# Substitutions in a minibinder for PsycPRwf_0144

The surface this binder covers is a stretch of β-strands, with neighbouring loops and helices, on the UPF0301 protein PsycPRwf_0144 from Psychrobacter sp. The 94-residue minibinder meets it mainly through its third helix and its C-terminal tail. All structures and binding effects here are a prediction model's estimates, not measurements.

Target sequence: MTLDNLTHHFLIAAPSMPDERFAQSLVYICRHDRHGVLGLVVNRPIFDTQVGHLLDNLDIEVTDTSVMYDTPLDGGPVYPEVGFVLHTGQPTWASSFPISENVCITTSKDILQNIAAGSAGIGHYHLCLGHASWHEGQLEKEISQGDWLVSPGDLSLLFEIPFEERWRHAAEKIGVHLDFLSDEVGRA

Starting binder: EEEEEEEESEEALEELFDLIISNESISDEEIERRVREAPPSEAADLFLFLLMYAGGADSSDDESRRIRRRVRLALEVVLEEFPGDDFFFFVPRR

Here is the predicted structure of the unmutated complex.
Amino acid sequence: MTLDNLTHHFLIAAPSMPDERFAQSLVYICRHDRHGVLGLVVNRPIFDTQVGHLLDNLDIEVTDTSVMYDTPLDGGPVYPEVGFVLHTGQPTWASSFPISENVCITTSKDILQNIAAGSAGIGHYHLCLGHASWHEGQLEKEISQGDWLVSPGDLSLLFEIPFEERWRHAAEKIGVHLDFLSDEVGRA
Amino acid sequence: EEEEEEEESEEALEELFDLIISNESISDEEIERRVREAPPSEAADLFLFLLMYAGGADSSDDESRRIRRRVRLALEVVLEEFPGDDFFFFVPRR
Repeated sequence: MTLDNLTHHFLIAAPSMPDERFAQSLVYICRHDRHGVLGLVVNRPIFDTQVGHLLDNLDIEVTDTSVMYDTPLDGGPVYPEVGFVLHTGQPTWASSFPISENVCITTSKDILQNIAAGSAGIGHYHLCLGHASWHEGQLEKEISQGDWLVSPGDLSLLFEIPFEERWRHAAEKIGVHLDFLSDEVGRA
Repeated sequence: EEEEEEEESEEALEELFDLIISNESISDEEIERRVREAPPSEAADLFLFLLMYAGGADSSDDESRRIRRRVRLALEVVLEEFPGDDFFFFVPRR
């Protein structure tokens, strides 16, 4: 028996978040089952590199110059060398798992080759390095302690709203104004 | 017969995963052996499942540390024994 399935939801770090690695983070839950939770931080760009450089490190030739300057994301502190592609579209790649009707997480290299060529089979994407995860029961405990607020998944927050605005916007969509809570439990 | 072999392989993989995340003792050699015996498609599923356990960041007890160590070992063996090109990718250190 588990809590409600939080796949395709956001975890919004409360201002009182005790783990500094997650301060002001917005985590998108990619998988929630009885064994645990896998999530990706979606509001922390990695500005000291570019998607094109990472693809070059993988020996993938970039022929669409618009992709060359895209910004990868710091997906979380666990295994920062392991990559994920969070994207729209269908789960048609070699190692691809649906999250919602139109959002997938893909771990296979074939999607990167498609991205490098500018093919539009996926729509929007993030290249994430590293992830966040929780053992069975751990996320539920952190929520009950007030470390996280929960909001439904939203494609605009995932792919369109600027990174620096995502944390506050996610809270606003559930009626929480983080600025008003900063002197209370929910404020940093 | 082919169906029986597939079911036995799936049961063996679930057993290995259960042992990795359990309190029971399992040697590094046994983890390595069992991962090497897994079919490549099952290695991809194991990879994702192990990543779900790789971060127990809030727990520091001995049990959690042992499970994280085993998970890390299993992940390293998967990355060494199965080509990442088809099922997962690893971004080299810059």

Each trial is compared with the parent sequence, the best design so far. Substitutions are always in the binder.

## Trial 1: D58Q/V91M

Q: What does D58Q/V91M do to two loop positions?

A: The pair is predicted to be harmless, with no real gain. Binder Met91 keeps valine's contacts with target Leu54, Leu129 and the Glu81 backbone, and also reaches Leu58 and Leu127. Gln58 gives up a marginal touch on target Gln138. The parent sequence stays.

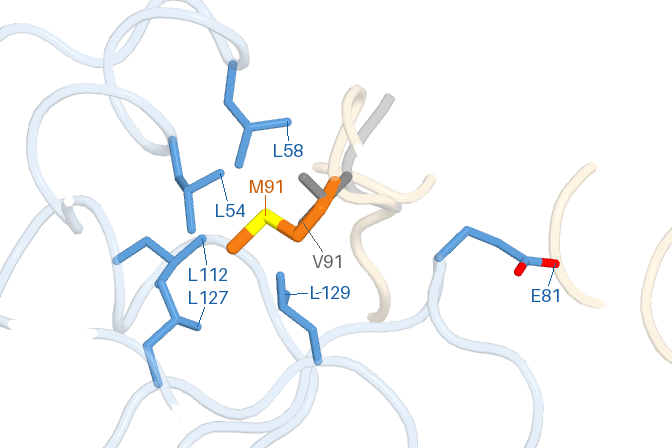
V91M (old side chain gray, new orange) among target residues in blue, including Leu54, Leu58, Leu127 and Leu129. Only one of the repeated predictions is pictured each time, with dashes for its possible hydrogen bonds; a bond that most other predictions lack is treated as absent in the text.

## Trial 2: A54E

Q: How does helix 3 take an acid, A54E?

A: It is predicted to be harmless. Like alanine, the glutamate rests against target Tyr79, and it adds a hydrogen bond there. The cost of shedding water may offset that bond. Ala54 remains.

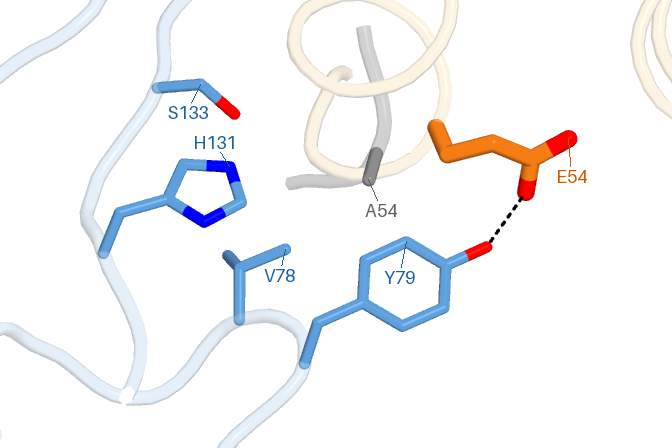
A54E with target Val78, Tyr79, His131 and Ser133.

## Trial 3: A44L

Q: What comes of a larger side chain in helix 3, A44L?

A: This substitution is predicted to be helpful. Alanine makes no lasting contact, whereas leucine reaches target Ser96 and Phe97, probably burying more nonpolar surface. A44L joins the parent sequence.

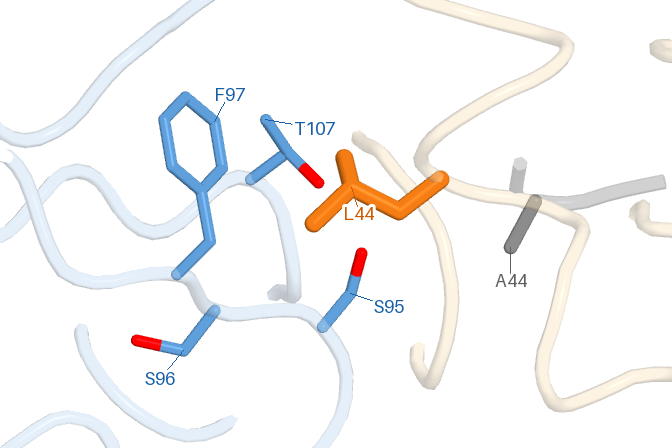
A44L with target Ser95, Ser96, Phe97 and Thr107.

## Trial 4: L44V/V91L

Q: What if leucine and valine trade places, L44V/V91L?

A: The exchange is predicted to be harmful and is dropped. Binder Val44 touches target Ser95 instead of Ser96 and Phe97, while Leu91 adds Leu58 and Leu127, as methionine did. Losing Phe97 is the likelier cause, though neither substitution is tested alone.

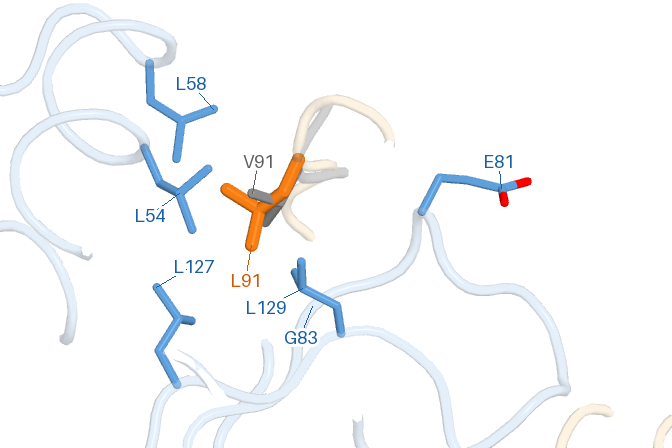
V91L with target Leu54, Leu58, Leu127 and Leu129.

## Trial 5: D45L

Q: How does D45L fare, one step along the helix?

A: It is predicted to be very harmful. Binder Asp45 forms a salt bridge with target Arg31, which leucine cannot do. Leu45 lies against target Phe97 instead, and binder Leu44 loses Ser96 and Phe97, so the leucines may compete. Asp45 stays.

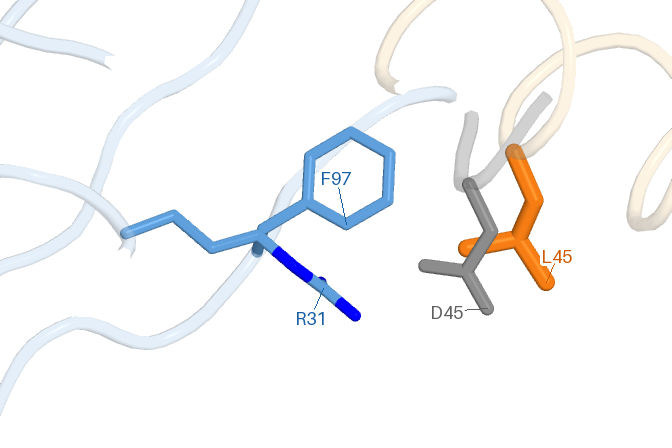
D45L with target Arg31 and Phe97.

## Trial 6: F17W/F49L

Q: What happens with F17W/F49L, in helices 1 and 3?

A: Together they are predicted to be harmful. Both phenylalanines press against target His35. Leu49 still does, but Trp17 only grazes it, and binder Asp18 loses its salt bridge with target Arg34. The original rings seem to fit better and are both kept.

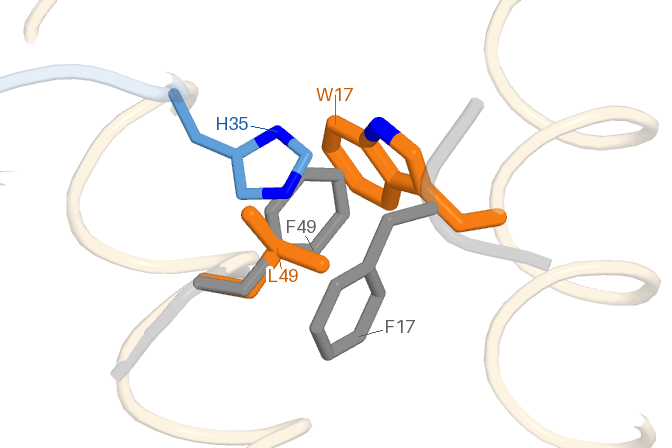
F17W and F49L around target His35.

## Trial 7: A54R

Q: What about a positive charge in helix 3, A54R?

A: Arginine is predicted to be very harmful and is discarded. It trades alanine's contact with target Tyr79 for Ser133 and comes close to Arg21. Binder Met52 and Tyr53 also lose target His35. Since glutamate is tolerated here, repulsion is a more plausible cause than size alone.

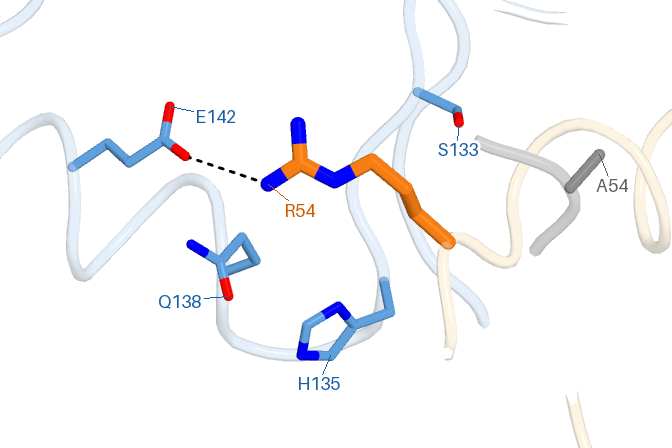
A54R with target Ser133, His135, Gln138 and Glu142, the old binder superimposed on the new pose.

## Trial 8: A57Q

Q: What does A57Q do in the loop after helix 3?

A: The change is predicted to be harmless. Alanine brushes target His135 and glutamine brushes Arg21, so neither appears to contribute much. The parent sequence is unchanged.

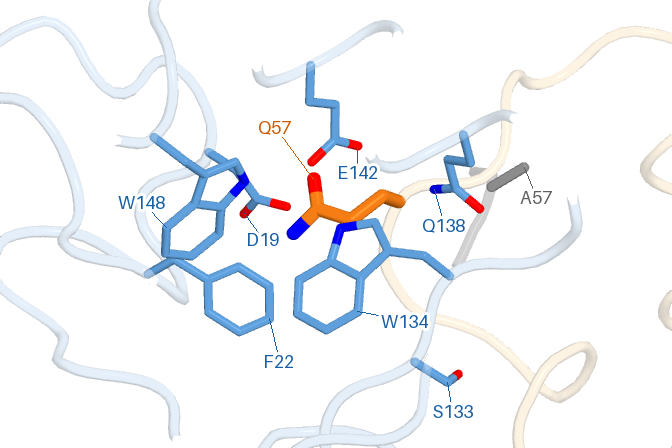
A57Q with target Asp19, Phe22, Trp134 and Gln138, the old binder superimposed on the new pose.

## Trial 9: F47Y/M52A

Q: How does helix 3 respond to F47Y/M52A?

A: The combination is predicted to be harmful and is set aside. Binder Tyr47 keeps phenylalanine's contact with target Val82. Met52 nestles against target Arg31, Asp33, His35, Gly36 and Val37, with a backbone hydrogen bond to Ser133, whereas alanine only skims the site. The vacated space probably matters most, but the pair cannot prove it.

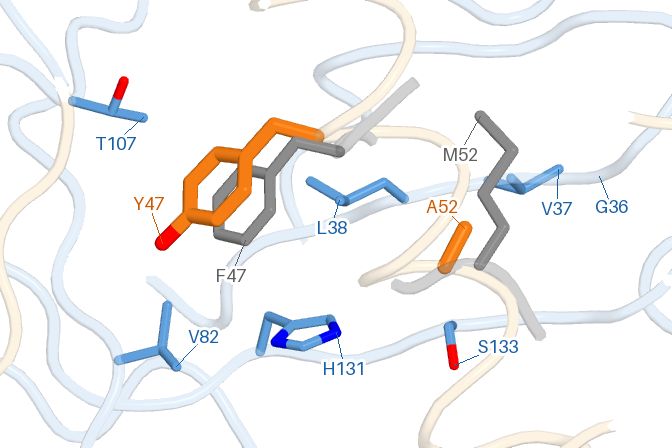
F47Y and M52A with target Gly36, Val37, Val82 and Ser133.

## Trial 10: D85L/F89W

Q: What follows from D85L/F89W in the tail?

A: This pair is predicted to be helpful and enters the parent sequence. Binder position 85 trades target Lys109 for a backbone hydrogen bond to Ser95, and Asp86 takes over the backbone pairing with Lys109. Trp89 lies on target Glu81 and Val82, away from phenylalanine's site by Val85, Leu112 and Leu127.

Binder Phe90 now pairs with the Glu81 backbone, as Val91 did, suggesting that the tail slides by one residue. Binder Tyr53 also gains a hydrogen bond to the target Glu136 backbone. Neither substitution can be credited alone.

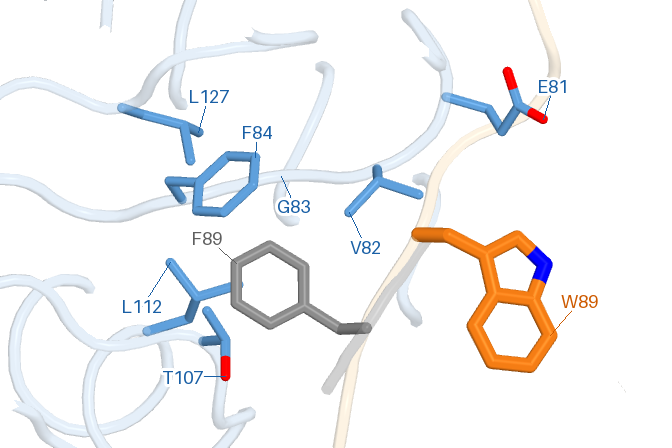
F89W with target Glu81, Val82, Leu112 and Leu127.

## Trial 11: E14W

Q: What is the effect of E14W in helix 1?

A: Tryptophan is predicted to be very harmful. Binder Glu14 forms a salt bridge with target Arg34 and a hydrogen bond with His35. Trp14 still bonds to His35 and leans on it, but the charge pair is gone, which likely explains much of the loss. Glu14 is retained.

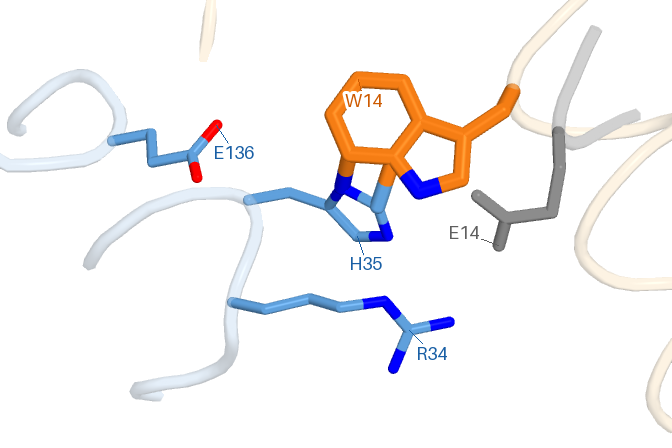
E14W with target Arg34, His35 and Glu136.

## Trial 12: F90L

Q: How does the tail take F90L?

A: The substitution is predicted to be harmful. Leucine keeps target Leu58, Gly83, Leu127, Leu129 and the Glu81 backbone bond, but no longer reaches Leu54. Hydrogen bonds from binder Leu85 and Asp86 also disappear. The ring seems to fill this hydrophobic site better, and it stays.

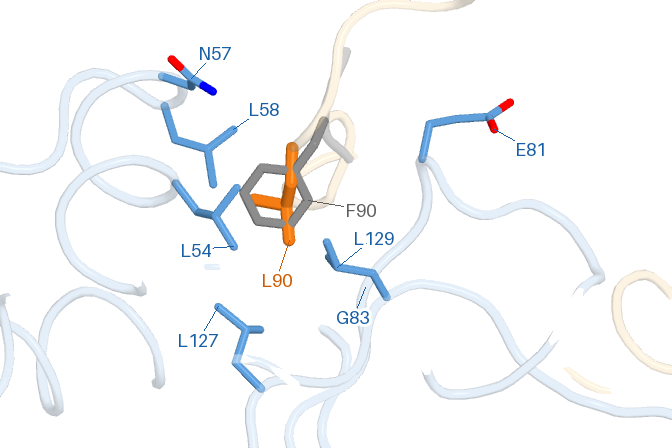
F90L with target Leu54, Leu58, Leu127 and Leu129.

## Trial 13: M52N

Q: What does a polar side chain do in M52N?

A: Asparagine is predicted to be harmful, so Met52 remains. Asn52 keeps the backbone bond to target Ser133 and adds one to His135, but leaves Arg31, His35, Gly36 and Val37. As with alanine, a shorter side chain apparently fails to fill the site.

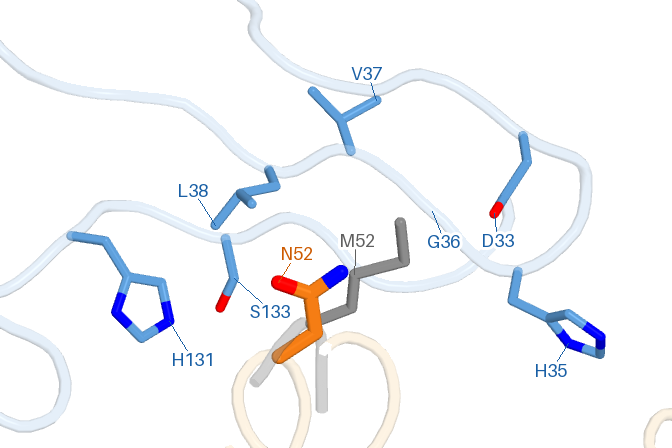
M52N with target His35, Gly36, Val37 and Ser133.

## Trial 14: E14V

Q: And a small nonpolar residue in helix 1, E14V?

A: This is predicted to be very harmful and is rejected. Valine touches target His35 but loses both the hydrogen bond to it and the salt bridge with Arg34. Large and small uncharged replacements both suffer, which points to glutamate's charge.

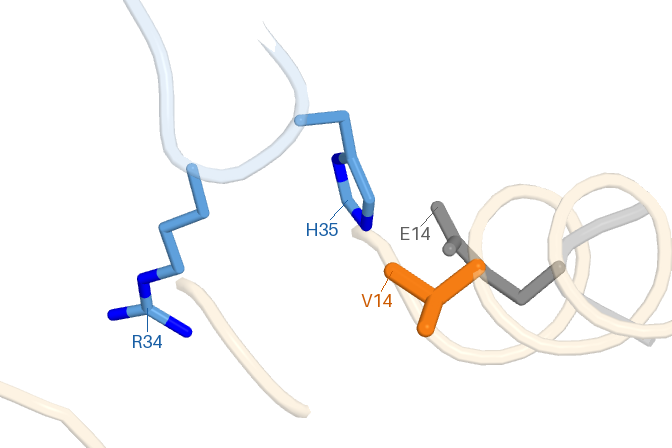
E14V with target Arg34 and His35.

## Trial 15: G56Q

Q: What happens when a loop glycine gains a side chain, G56Q?

A: The result is predicted to be harmful. Glycine hardly meets the target, while glutamine touches and hydrogen-bonds to His135. However, binder Tyr53, Gly55 and Asp86 lose hydrogen bonds to target Glu136, His135 and Lys109, respectively. The loop may need the flexibility of Gly56, which is kept.

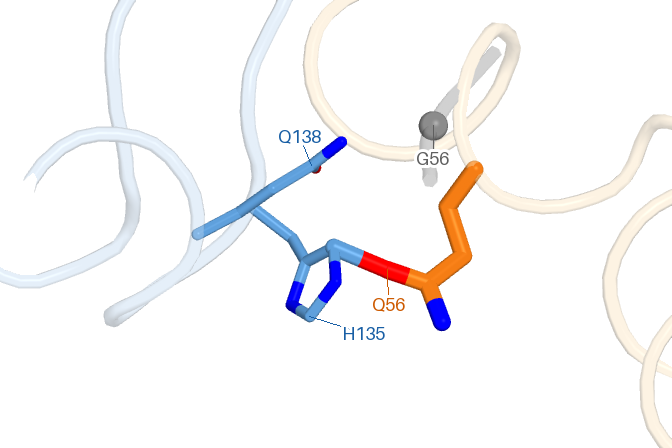
G56Q with target His135 and Gln138.

## Trial 16: R72K/F87L

Q: What does R72K/F87L do in helix 4 and the tail?

A: The two are predicted to be helpful and are carried forward. Binder Lys72, like arginine, only grazes target Tyr79. Leu87 keeps target Thr107 and adds Val82, while binder Asp86 gains backbone hydrogen bonds to target Ser95 and Thr107. A better-seated tail is a plausible reason, though the substitutions are not separated.

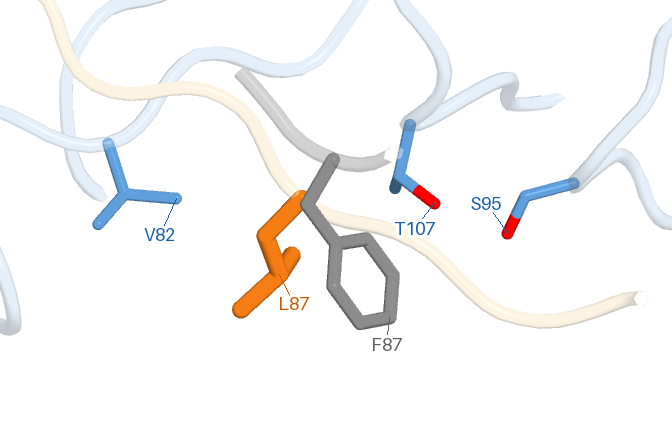
F87L with target Val82, Ser95 and Thr107.

## The resulting design

The best design carries A44L/R72K/D85L/F87L/F89W. It is predicted to bind far better than the start, with a confidently modelled interface.

Final binder: EEEEEEEESEEALEELFDLIISNESISDEEIERRVREAPPSEALDLFLFLLMYAGGADSSDDESRRIRRRVKLALEVVLEEFPGLDLFWFVPRR

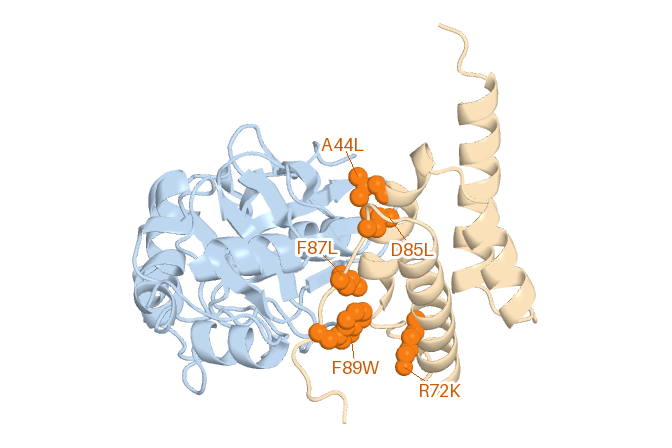
The final complex, target pale blue and binder pale orange, with side chains that differ from the start as orange spheres.

## What this target wants

The predictions favor acids at binder positions 14 and 45, facing target Arg34 and Arg31. Between them, they favor a long nonpolar Met52 against target Gly36 and Val37, and the Phe17 and Phe49 pair around His35. Leucine at binder position 44 suits target Phe97.

In the tail, the modelled interface combines backbone pairing with hydrophobic bulk. Binder Phe88 and Phe90 bond to target Gly83 and Glu81 and cover the leucine-rich patch, while Leu87 and Trp89 flank Val82.

The predictions argue against making either acid hydrophobic, shortening Met52 or Phe90, placing arginine at 54, or replacing Gly56 with glutamine. A new contact tends not to pay when established ones are lost.